# Mutations in a minibinder against a DUF6894 protein

The target was a DUF6894 domain-containing protein from Methylobacterium.

Target sequence: MPRYFFDTNDGLDFRDHIGCEFRDQAALRRGALKAITGLLAAGSEKCDSYSVVLQVRDEQDETIFVIRSVCQIDIQDKF

Starting binder sequence: NEEEEEEEVEREARRLLESILGLSAAERRERARAYMRSVQGKGERAQRVAQLAFAELARRLGLDANPEFYYLALLRQ

The two are predicted to dock like this:
């Protein structure tokens, strides 16, 4: 199966040197979405504004796609 | 040589693992981020050390993550 690498930046760069195999592009997309959703949730627990960029690379070091995400929590006066 | 370098990386990863294994989930997250902050710009060796340590920790904690997401799995706890 093809191998892909998930690099992330949320203010800290993390370069993936291990990678993971995905059967097809649908599985790759689901994996990337699961990853960045989890990061947003964890990072947003203590921050009202949190952003993460996830970059997917193939074995030729070519970028396949990038997911850019932001979570912003607006607290109302009554809360 | 490459074998000696790999053994040294594994030893460093074991030390990192042992330093965080007994901590709470929140403390593990903070320590993992602090480590990643400390190795920013220091090259692939330090990041490989972190990946090996985080992979073993995620495995011991029973986290269902692909290998590339061990650091991320720790952040999600």
């Amino acid at each position: 199966m093809p191998r892909y690498f998930f690099d992330t930046n949320d203010g800290l760069d993390f370069r993936d040197h291990i990678g993971c195999e995905f059967r097809d592009q649908a599985a790759l997309r689901r994996g990337a979405l699961k990853a960045i959703t989890g990061l947003l949730a964890a990072g947003s627990e203590k921050c009202d504004s949190y952003s993460v960029v996830l970059q997917v690379r193939d074995e030729q070091d070519e970028t396949i796609f990038v997911i850019r995400s932001v979570c912003q929590i607006d607290i109302q006066d009554k809360f | 040589n490459e074998e000696e370098e790999e053994e040294e990386v594994e030893r460093e990863a074991r030390r990192l693992l042992e330093s965080i294994l007994g901590l709470s989930a929140a403390e593990r997250r903070e320590r993992a981020r602090a480590y990643m902050r400390s190795v920013q710009g220091k090259g692939e060796r330090a990041q490989r050390v972190a990946q090996l340590a985080f992979a073993e920790l995620a495995r011991r904690l029973g986290l269902d993550a692909n290998p590339e997401f061990y650091y991320l799995a720790l952040l999600r706890q």

Every structure and every effect on binding described here was computed rather than measured.

## Variant 1: L52E

With L52E, the binder was predicted to bind the target more avidly. The starting design could not be placed on the target with confidence, whereas the variant took up a defined position, with Glu52 of binder helix 3 resting against target Ile18. Glutamate can offer its methylene groups to a hydrophobic neighbour while keeping its charge in water, but without an earlier pose for comparison, the cause of the gain remained uncertain. This variant became the parent, the best design so far and the basis for further mutation.

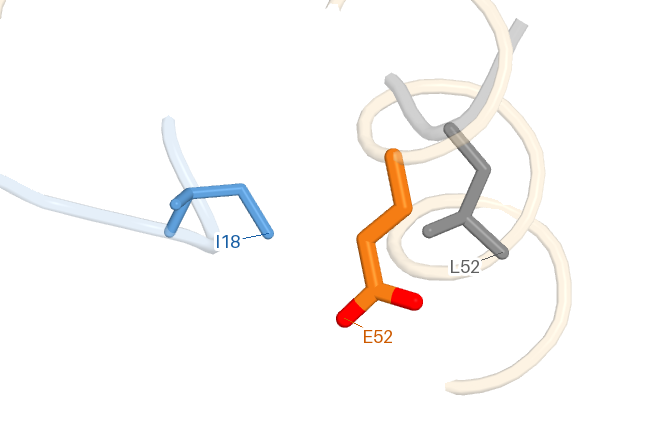
The L52E mutation beside target Ile18, with the old side chain in gray, the new one in orange and the target residue in blue. Throughout, dashed lines are the polar contacts of just the one model drawn; a bond that most other predictions lack is treated as absent in the text.

## Variant 2: Q51S and L72P

The binder was modified through Q51S and L72P together, and its predicted affinity rose. Binder Gln51 had lain against target Phe14, His17 and Ile18 and hydrogen-bonded to the backbone of Arg15 and His17. The smaller serine kept both the packing and the backbone bond at His17. In binder helix 4, Leu72 had packed against target Ala35 and Leu39, which proline only grazed.

The binder also shifted, bringing its Phe54 onto target Phe14 and its Ala55 onto target Ile18. Binder Glu52 left Ile18, and binder Arg29 and Gln47 lost hydrogen bonds to target Tyr50 and His17, respectively. The new seating may have suited the target's hydrophobic loop residues better, although neither mutation could be credited alone. Both were carried forward.

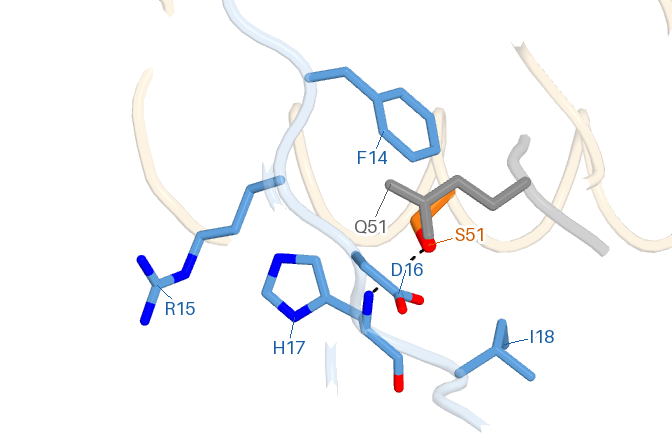
The Q51S mutation with target Phe14, Arg15, Asp16, His17 and Ile18.

## Variant 3: E44D

In the E44D variant, interaction with the target was predicted to be favoured. Glu44, in binder helix 3, had formed a salt bridge with target Arg15 and leaned on His17. Aspartate, one methylene shorter, preserved the salt bridge and hydrogen-bonded to His17. Nearby, binder Gln47 gained packing against target Phe14 and hydrogen bonds to the backbone of Asp13 and Arg15. The shorter acid plausibly let the helix settle closer to this target loop. E44D joined the parent.

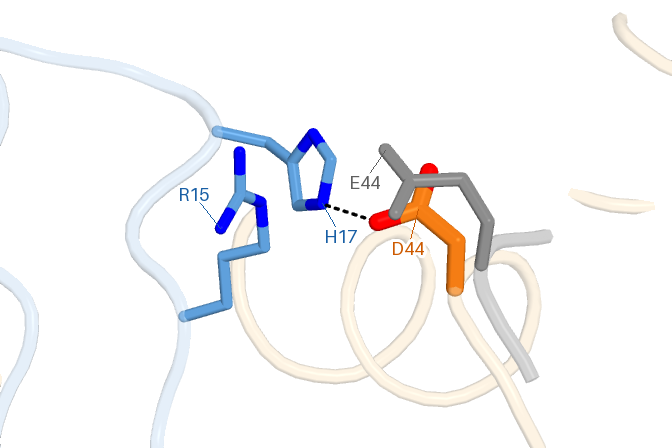
The E44D mutation with target Arg15 and His17.

## Variant 4: R76L

For R76L, the predicted outcome was essentially no change in affinity. Arg76, in binder helix 4, had touched target Gly38, and leucine reached Ala41 and Ala42 as well. A nonpolar side chain is a reasonable match for these small residues, yet the broader contact brought no evident benefit. The parent kept Arg76.

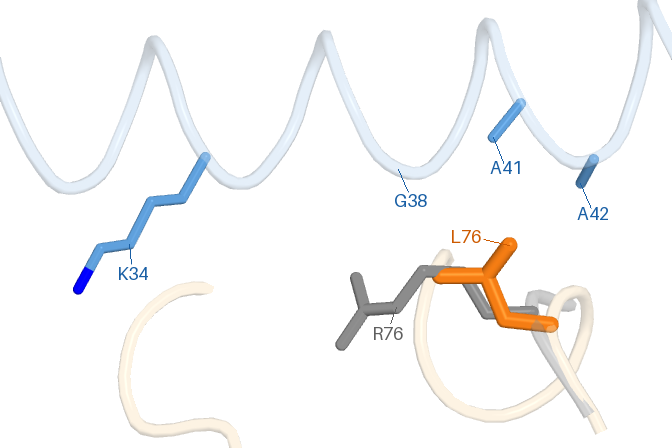
The R76L mutation with target Lys34, Gly38, Ala41 and Ala42.

## Variant 5: R48A

With R48A, the binder was expected to hold the target less tightly. Alanine at this helix 3 position still met target His17, as arginine had, but the surrounding polar contacts suffered. Binder Asp44 lost its salt bridge to target Arg15 and its hydrogen bond to His17, and binder Gln47 lost its bond to the backbone of target Asp13. Renewed contact between binder Glu52 and target Ile18 apparently did not compensate. The long arginine may have helped keep its neighbours aligned with the loop, and it was retained.

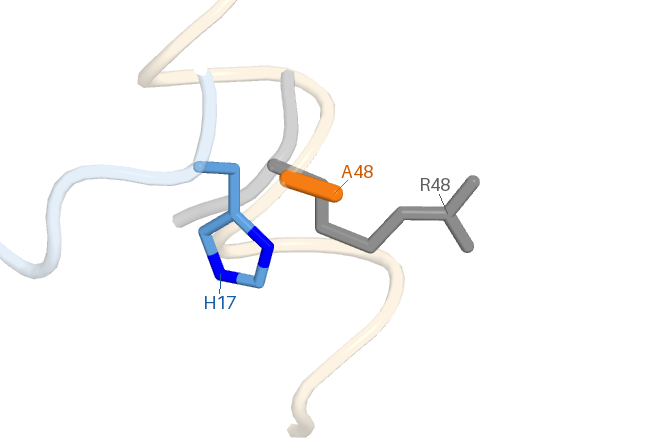
The R48A mutation with target His17.

## Variant 6: S19E

The binder was altered through S19E, and its computed affinity held steady. Position 19 lay in binder helix 1, where neither serine nor glutamate made lasting contact with the target, so the added charge probably had little to act on. The parent was unchanged.

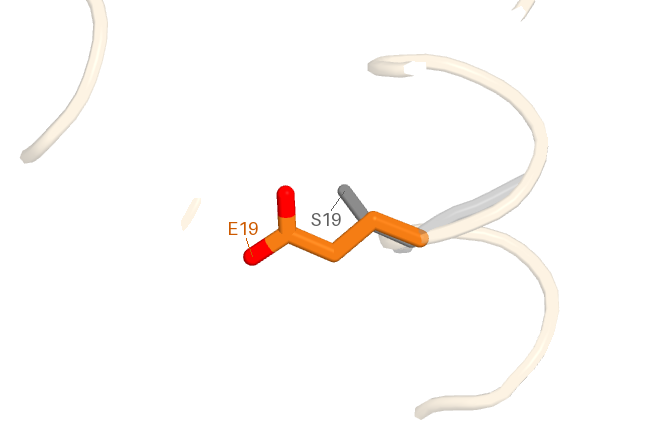
The S19E mutation, with no target residue near enough to be drawn.

## Variant 7: D44N and P72D

Under the combination of D44N and P72D, the modelled interaction was strongly disfavoured. Binder Asp44 had held target Arg15 by a salt bridge and His17 by a hydrogen bond, whereas neutral asparagine merely brushed them. Binder Pro72, which in this parent sat against target Ala35, Gly38 and Leu39, gave way to an aspartate with no stable contact.

The pose moved: binder Phe69 left target Phe14, binder Pro67 met target Cys20, and binder Glu68 formed a salt bridge with target Lys34. Removing a paired charge and placing a new one by a nonpolar patch could each have been costly, but their effects could not be separated. Neither mutation was kept.

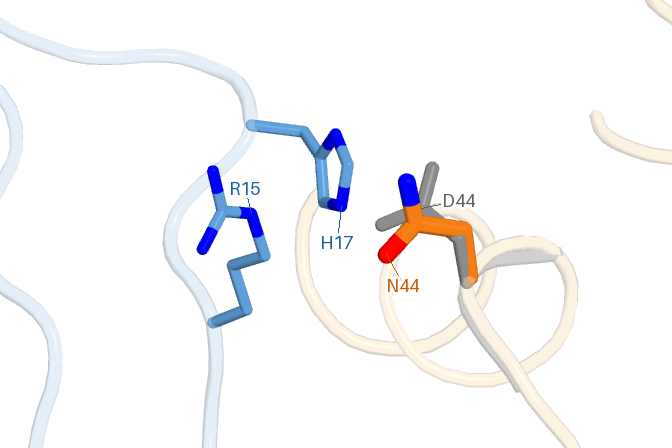
The D44N mutation with target Arg15 and His17.

## Variant 8: Q40N

For Q40N, the prediction was a loss of affinity. Gln40, in a binder loop, had packed against target Leu12 and Asp13 and hydrogen-bonded to the Asp13 backbone. Asparagine preserved that bond and the Leu12 contact but lost the packing on Asp13. Since both side chains end in an amide, the extra reach of glutamine was the likely advantage. Gln40 stayed.

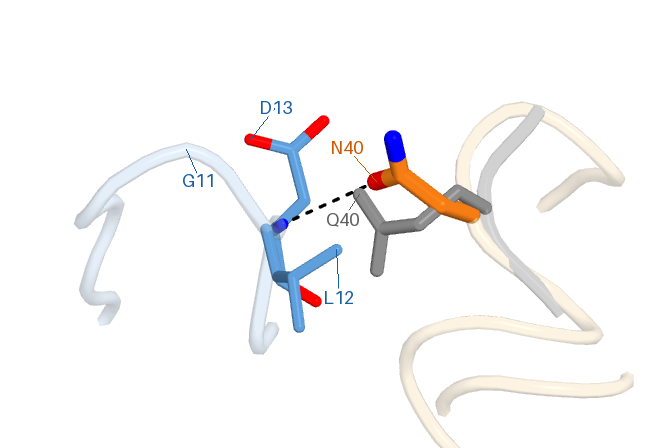
The Q40N mutation with target Gly11, Leu12 and Asp13.

## Variant 9: F54Y

With F54Y, the binder was predicted to bind much as before. Either ring at this helix 3 position rested against target Phe14, and the tyrosine hydroxyl found no hydrogen-bonding partner on the target. The shared aromatic ring seemed sufficient for the contact, and the parent kept phenylalanine.

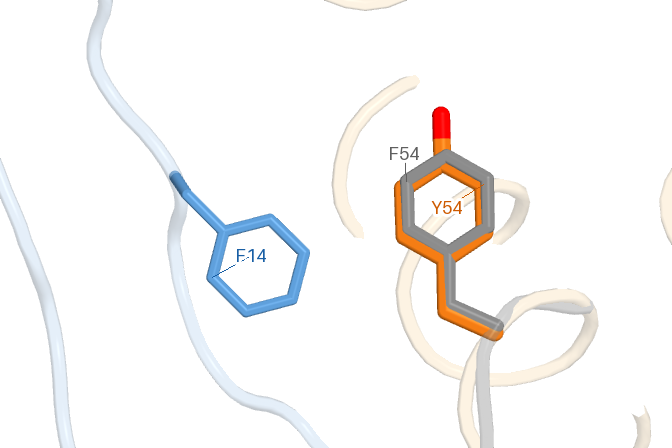
The F54Y mutation with target Phe14.

## Variant 10: R29S

When the binder was modified through R29S, its predicted affinity fell sharply. In this parent, Arg29 of binder helix 2 formed a salt bridge with target Glu45. Serine, short and uncharged, made no persistent contact. Further away, binder Asp44 lost its hydrogen bond to target His17, and binder Gln47 lost its hold on target Phe14 and the Asp13 backbone, although binder Pro67 and Phe69 gained contacts with target Cys20 and Lys34, respectively. The salt bridge may therefore have steadied the orientation of the whole binder. The mutation was discarded.

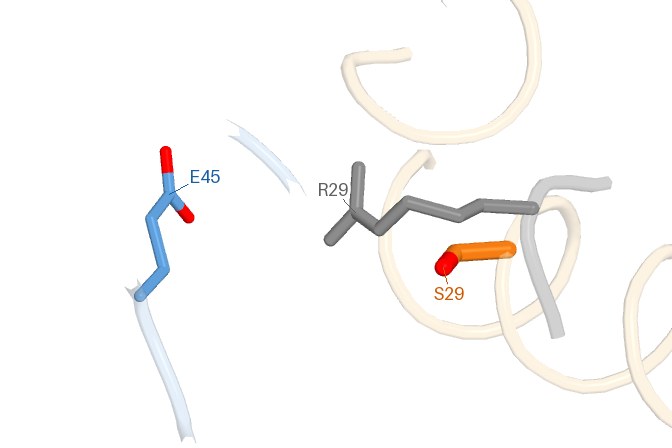
The R29S mutation with target Glu45.

## Variant 11: R37L

In the R37L variant, binding was computed to be heavily disfavoured. Arg37, in binder helix 2, had lain against target Leu12, and with leucine in its place no reliable bound arrangement emerged. Leucine would seem a natural partner for another leucine, so this contact did not explain so large a loss. The parent kept Arg37.

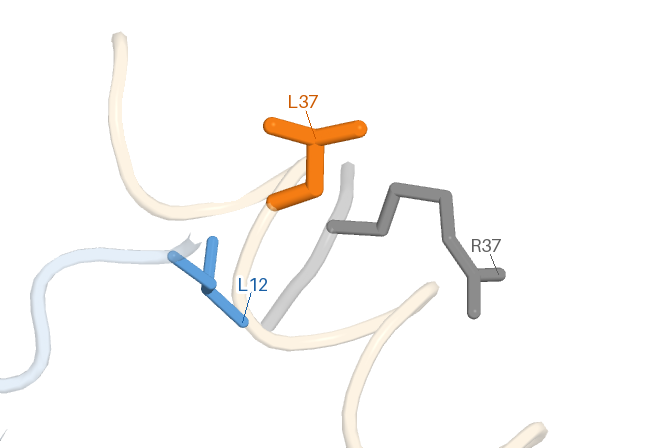
The R37L mutation with target Leu12.

## Variant 12: R48N

For R48N, the predicted outcome was a large loss of affinity. Binder Arg48 had packed against target His17, whereas the asparagine variant could not be positioned confidently at all. Both a small nonpolar residue and a short polar one had now fared worse here, suggesting that the site benefited from arginine's length, its charge or both. Arg48 was again retained.

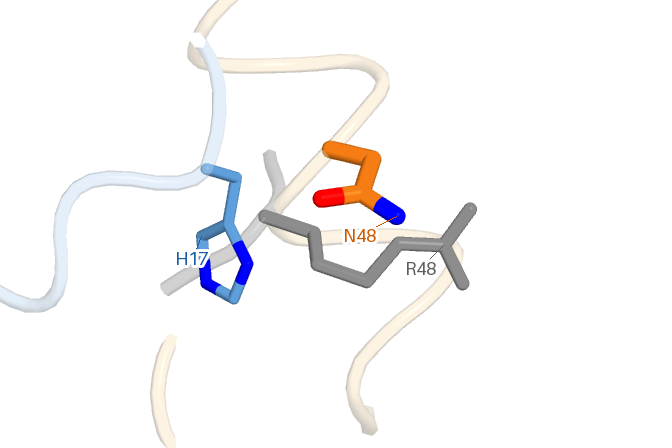
The R48N mutation with target His17.

## Variant 13: F69S

With F69S, the binder was expected to grip the target more firmly. Phe69, in the binder loop before helix 4, had contacted target Phe6, Thr8, Phe14, Asp16 and Ala35, while serine touched only Phe6. However, binder Glu68 now packed against target Lys34 and Ala35, and binder Leu75 against target Leu39. The bulky ring, for all its own contacts, may have held these neighbours away from the target helix. F69S was carried into the parent.

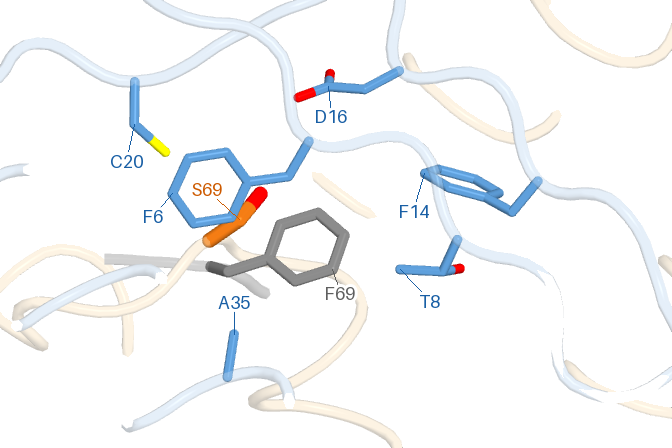
The F69S mutation with target Phe6, Thr8, Phe14, Asp16, Cys20 and Ala35.

## Variant 14: L17V and E68A

The binder was changed through L17V and E68A, and its modelled affinity fell. Neither leucine nor valine at position 17 of binder helix 1 engaged the target steadily. Binder Glu68 had rested on target Lys34 and Ala35, but alanine lay instead against target Phe6, Cys20 and Phe22, with binder Pro67 also reaching Cys20. Binder Arg76 was no longer near the like charge of target Lys34. The loop's departure from the target helix may have outweighed that relief, though an effect of L17V on the binder's fold could not be excluded. Both mutations were dropped.

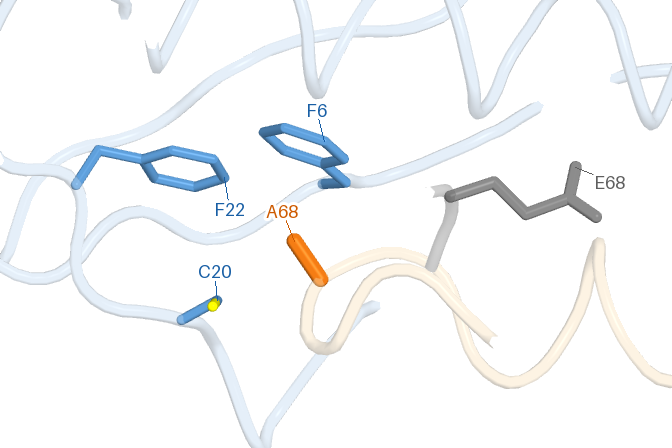
The E68A mutation with target Phe6, Cys20 and Phe22, the old binder being superimposed on the new pose.

## Variant 15: L75H

Under L75H, interaction with the target was predicted to be disfavoured. Leu75, in binder helix 4, had packed against target Leu39, while the more polar histidine only skimmed Leu39 and Ala42. Binder Arg76 drew away from target Gly38 and the like-charged Lys34, and binder Glu68 gained a salt bridge to Lys34. The better charge arrangement apparently could not repay the loss of nonpolar packing. Leu75 remained.

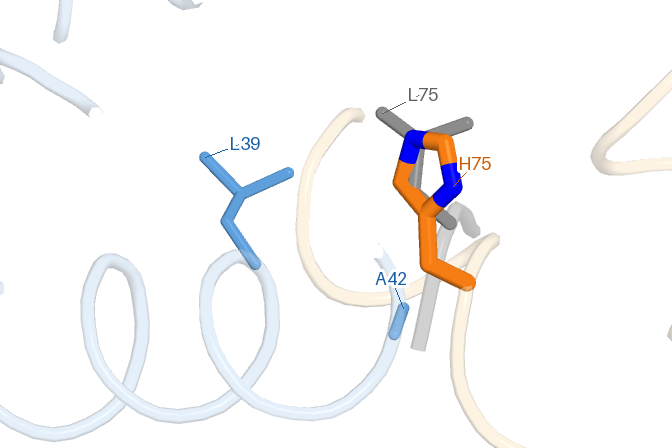
The L75H mutation with target Leu39 and Ala42.

## Variant 16: E68A and A73L

For E68A with A73L, the computed outcome was a steep loss of affinity. This time binder Ala68 stayed against target Lys34 and Ala35, as glutamate had, and position 73 in binder helix 4 had no lasting target contact as alanine or leucine. Elsewhere, binder Ser51 lost a hydrogen bond to the backbone of target Arg15, binder Ser69 left target Phe6, and binder Tyr70 no longer packed against target Asp16. Binder Tyr71 gained contacts with target Thr8 and Leu39.

The larger Leu73 might have disturbed the seating of helix 4, but both variants containing E68A lost ground, and neither mutation was tested alone. The parent was retained.

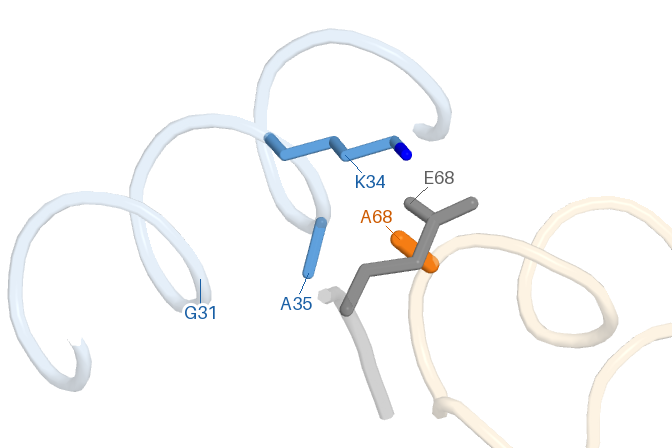
The E68A mutation with target Gly31, Lys34 and Ala35.

## The final design: E44D, Q51S, L52E, F69S and L72P

The best design overall was variant 13, which carried these five mutations. It was predicted to bind far better than the starting design, and its interface was modelled with confidence.

Final binder sequence: NEEEEEEEVEREARRLLESILGLSAAERRERARAYMRSVQGKGDRAQRVASEAFAELARRLGLDANPESYYPALLRQ

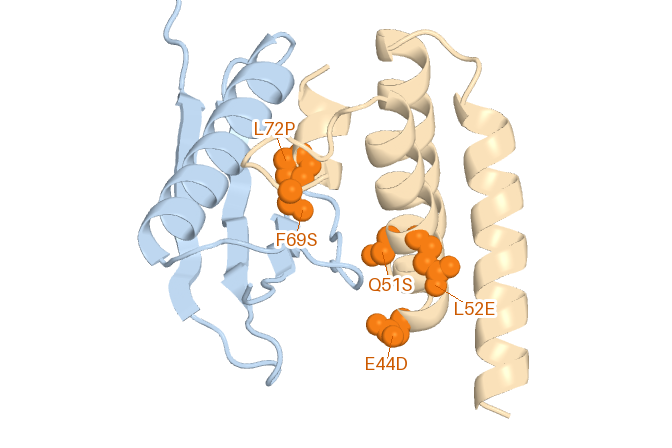
The whole final complex, with the target in pale blue, the binder in pale orange and the side chains that differ from the start as orange spheres.

## What the target wanted from a binder

The predictions favoured a binder that followed the target loop from Asp10 to Ile18. Binder Gln40, Gln47 and Ser51 hydrogen-bonded to its backbone, while binder Arg33 paired with target Asp10, binder Asp44 with target His17, and binder Tyr70 with target Asp16. Target Phe14 formed a hydrophobic centre, met by binder Met36, Phe54, Tyr70 and Tyr71, and binder Ala55 lay against target Ile18. The preferred length depended on the site: the shorter acid did better at binder position 44 and the longer amide at 40, while either phenylalanine or tyrosine served at 54.

Along the target helix from Lys34 to Leu39, the favoured arrangement used packing by binder Pro67, Glu68, Pro72 and Leu75, with a small serine rather than phenylalanine at 69. The substitutions tried at binder positions 19 and 76 made little difference.

The predictions argued against replacing binder Arg29, Arg37 or Arg48 with shorter, uncharged residues, shortening Gln40, or exchanging the nonpolar Leu75 for histidine. Less certainly, because these mutations came in pairs, they also disfavoured removing the binder's acids at 44 and 68, placing an acid at 72, and adding bulk at 73.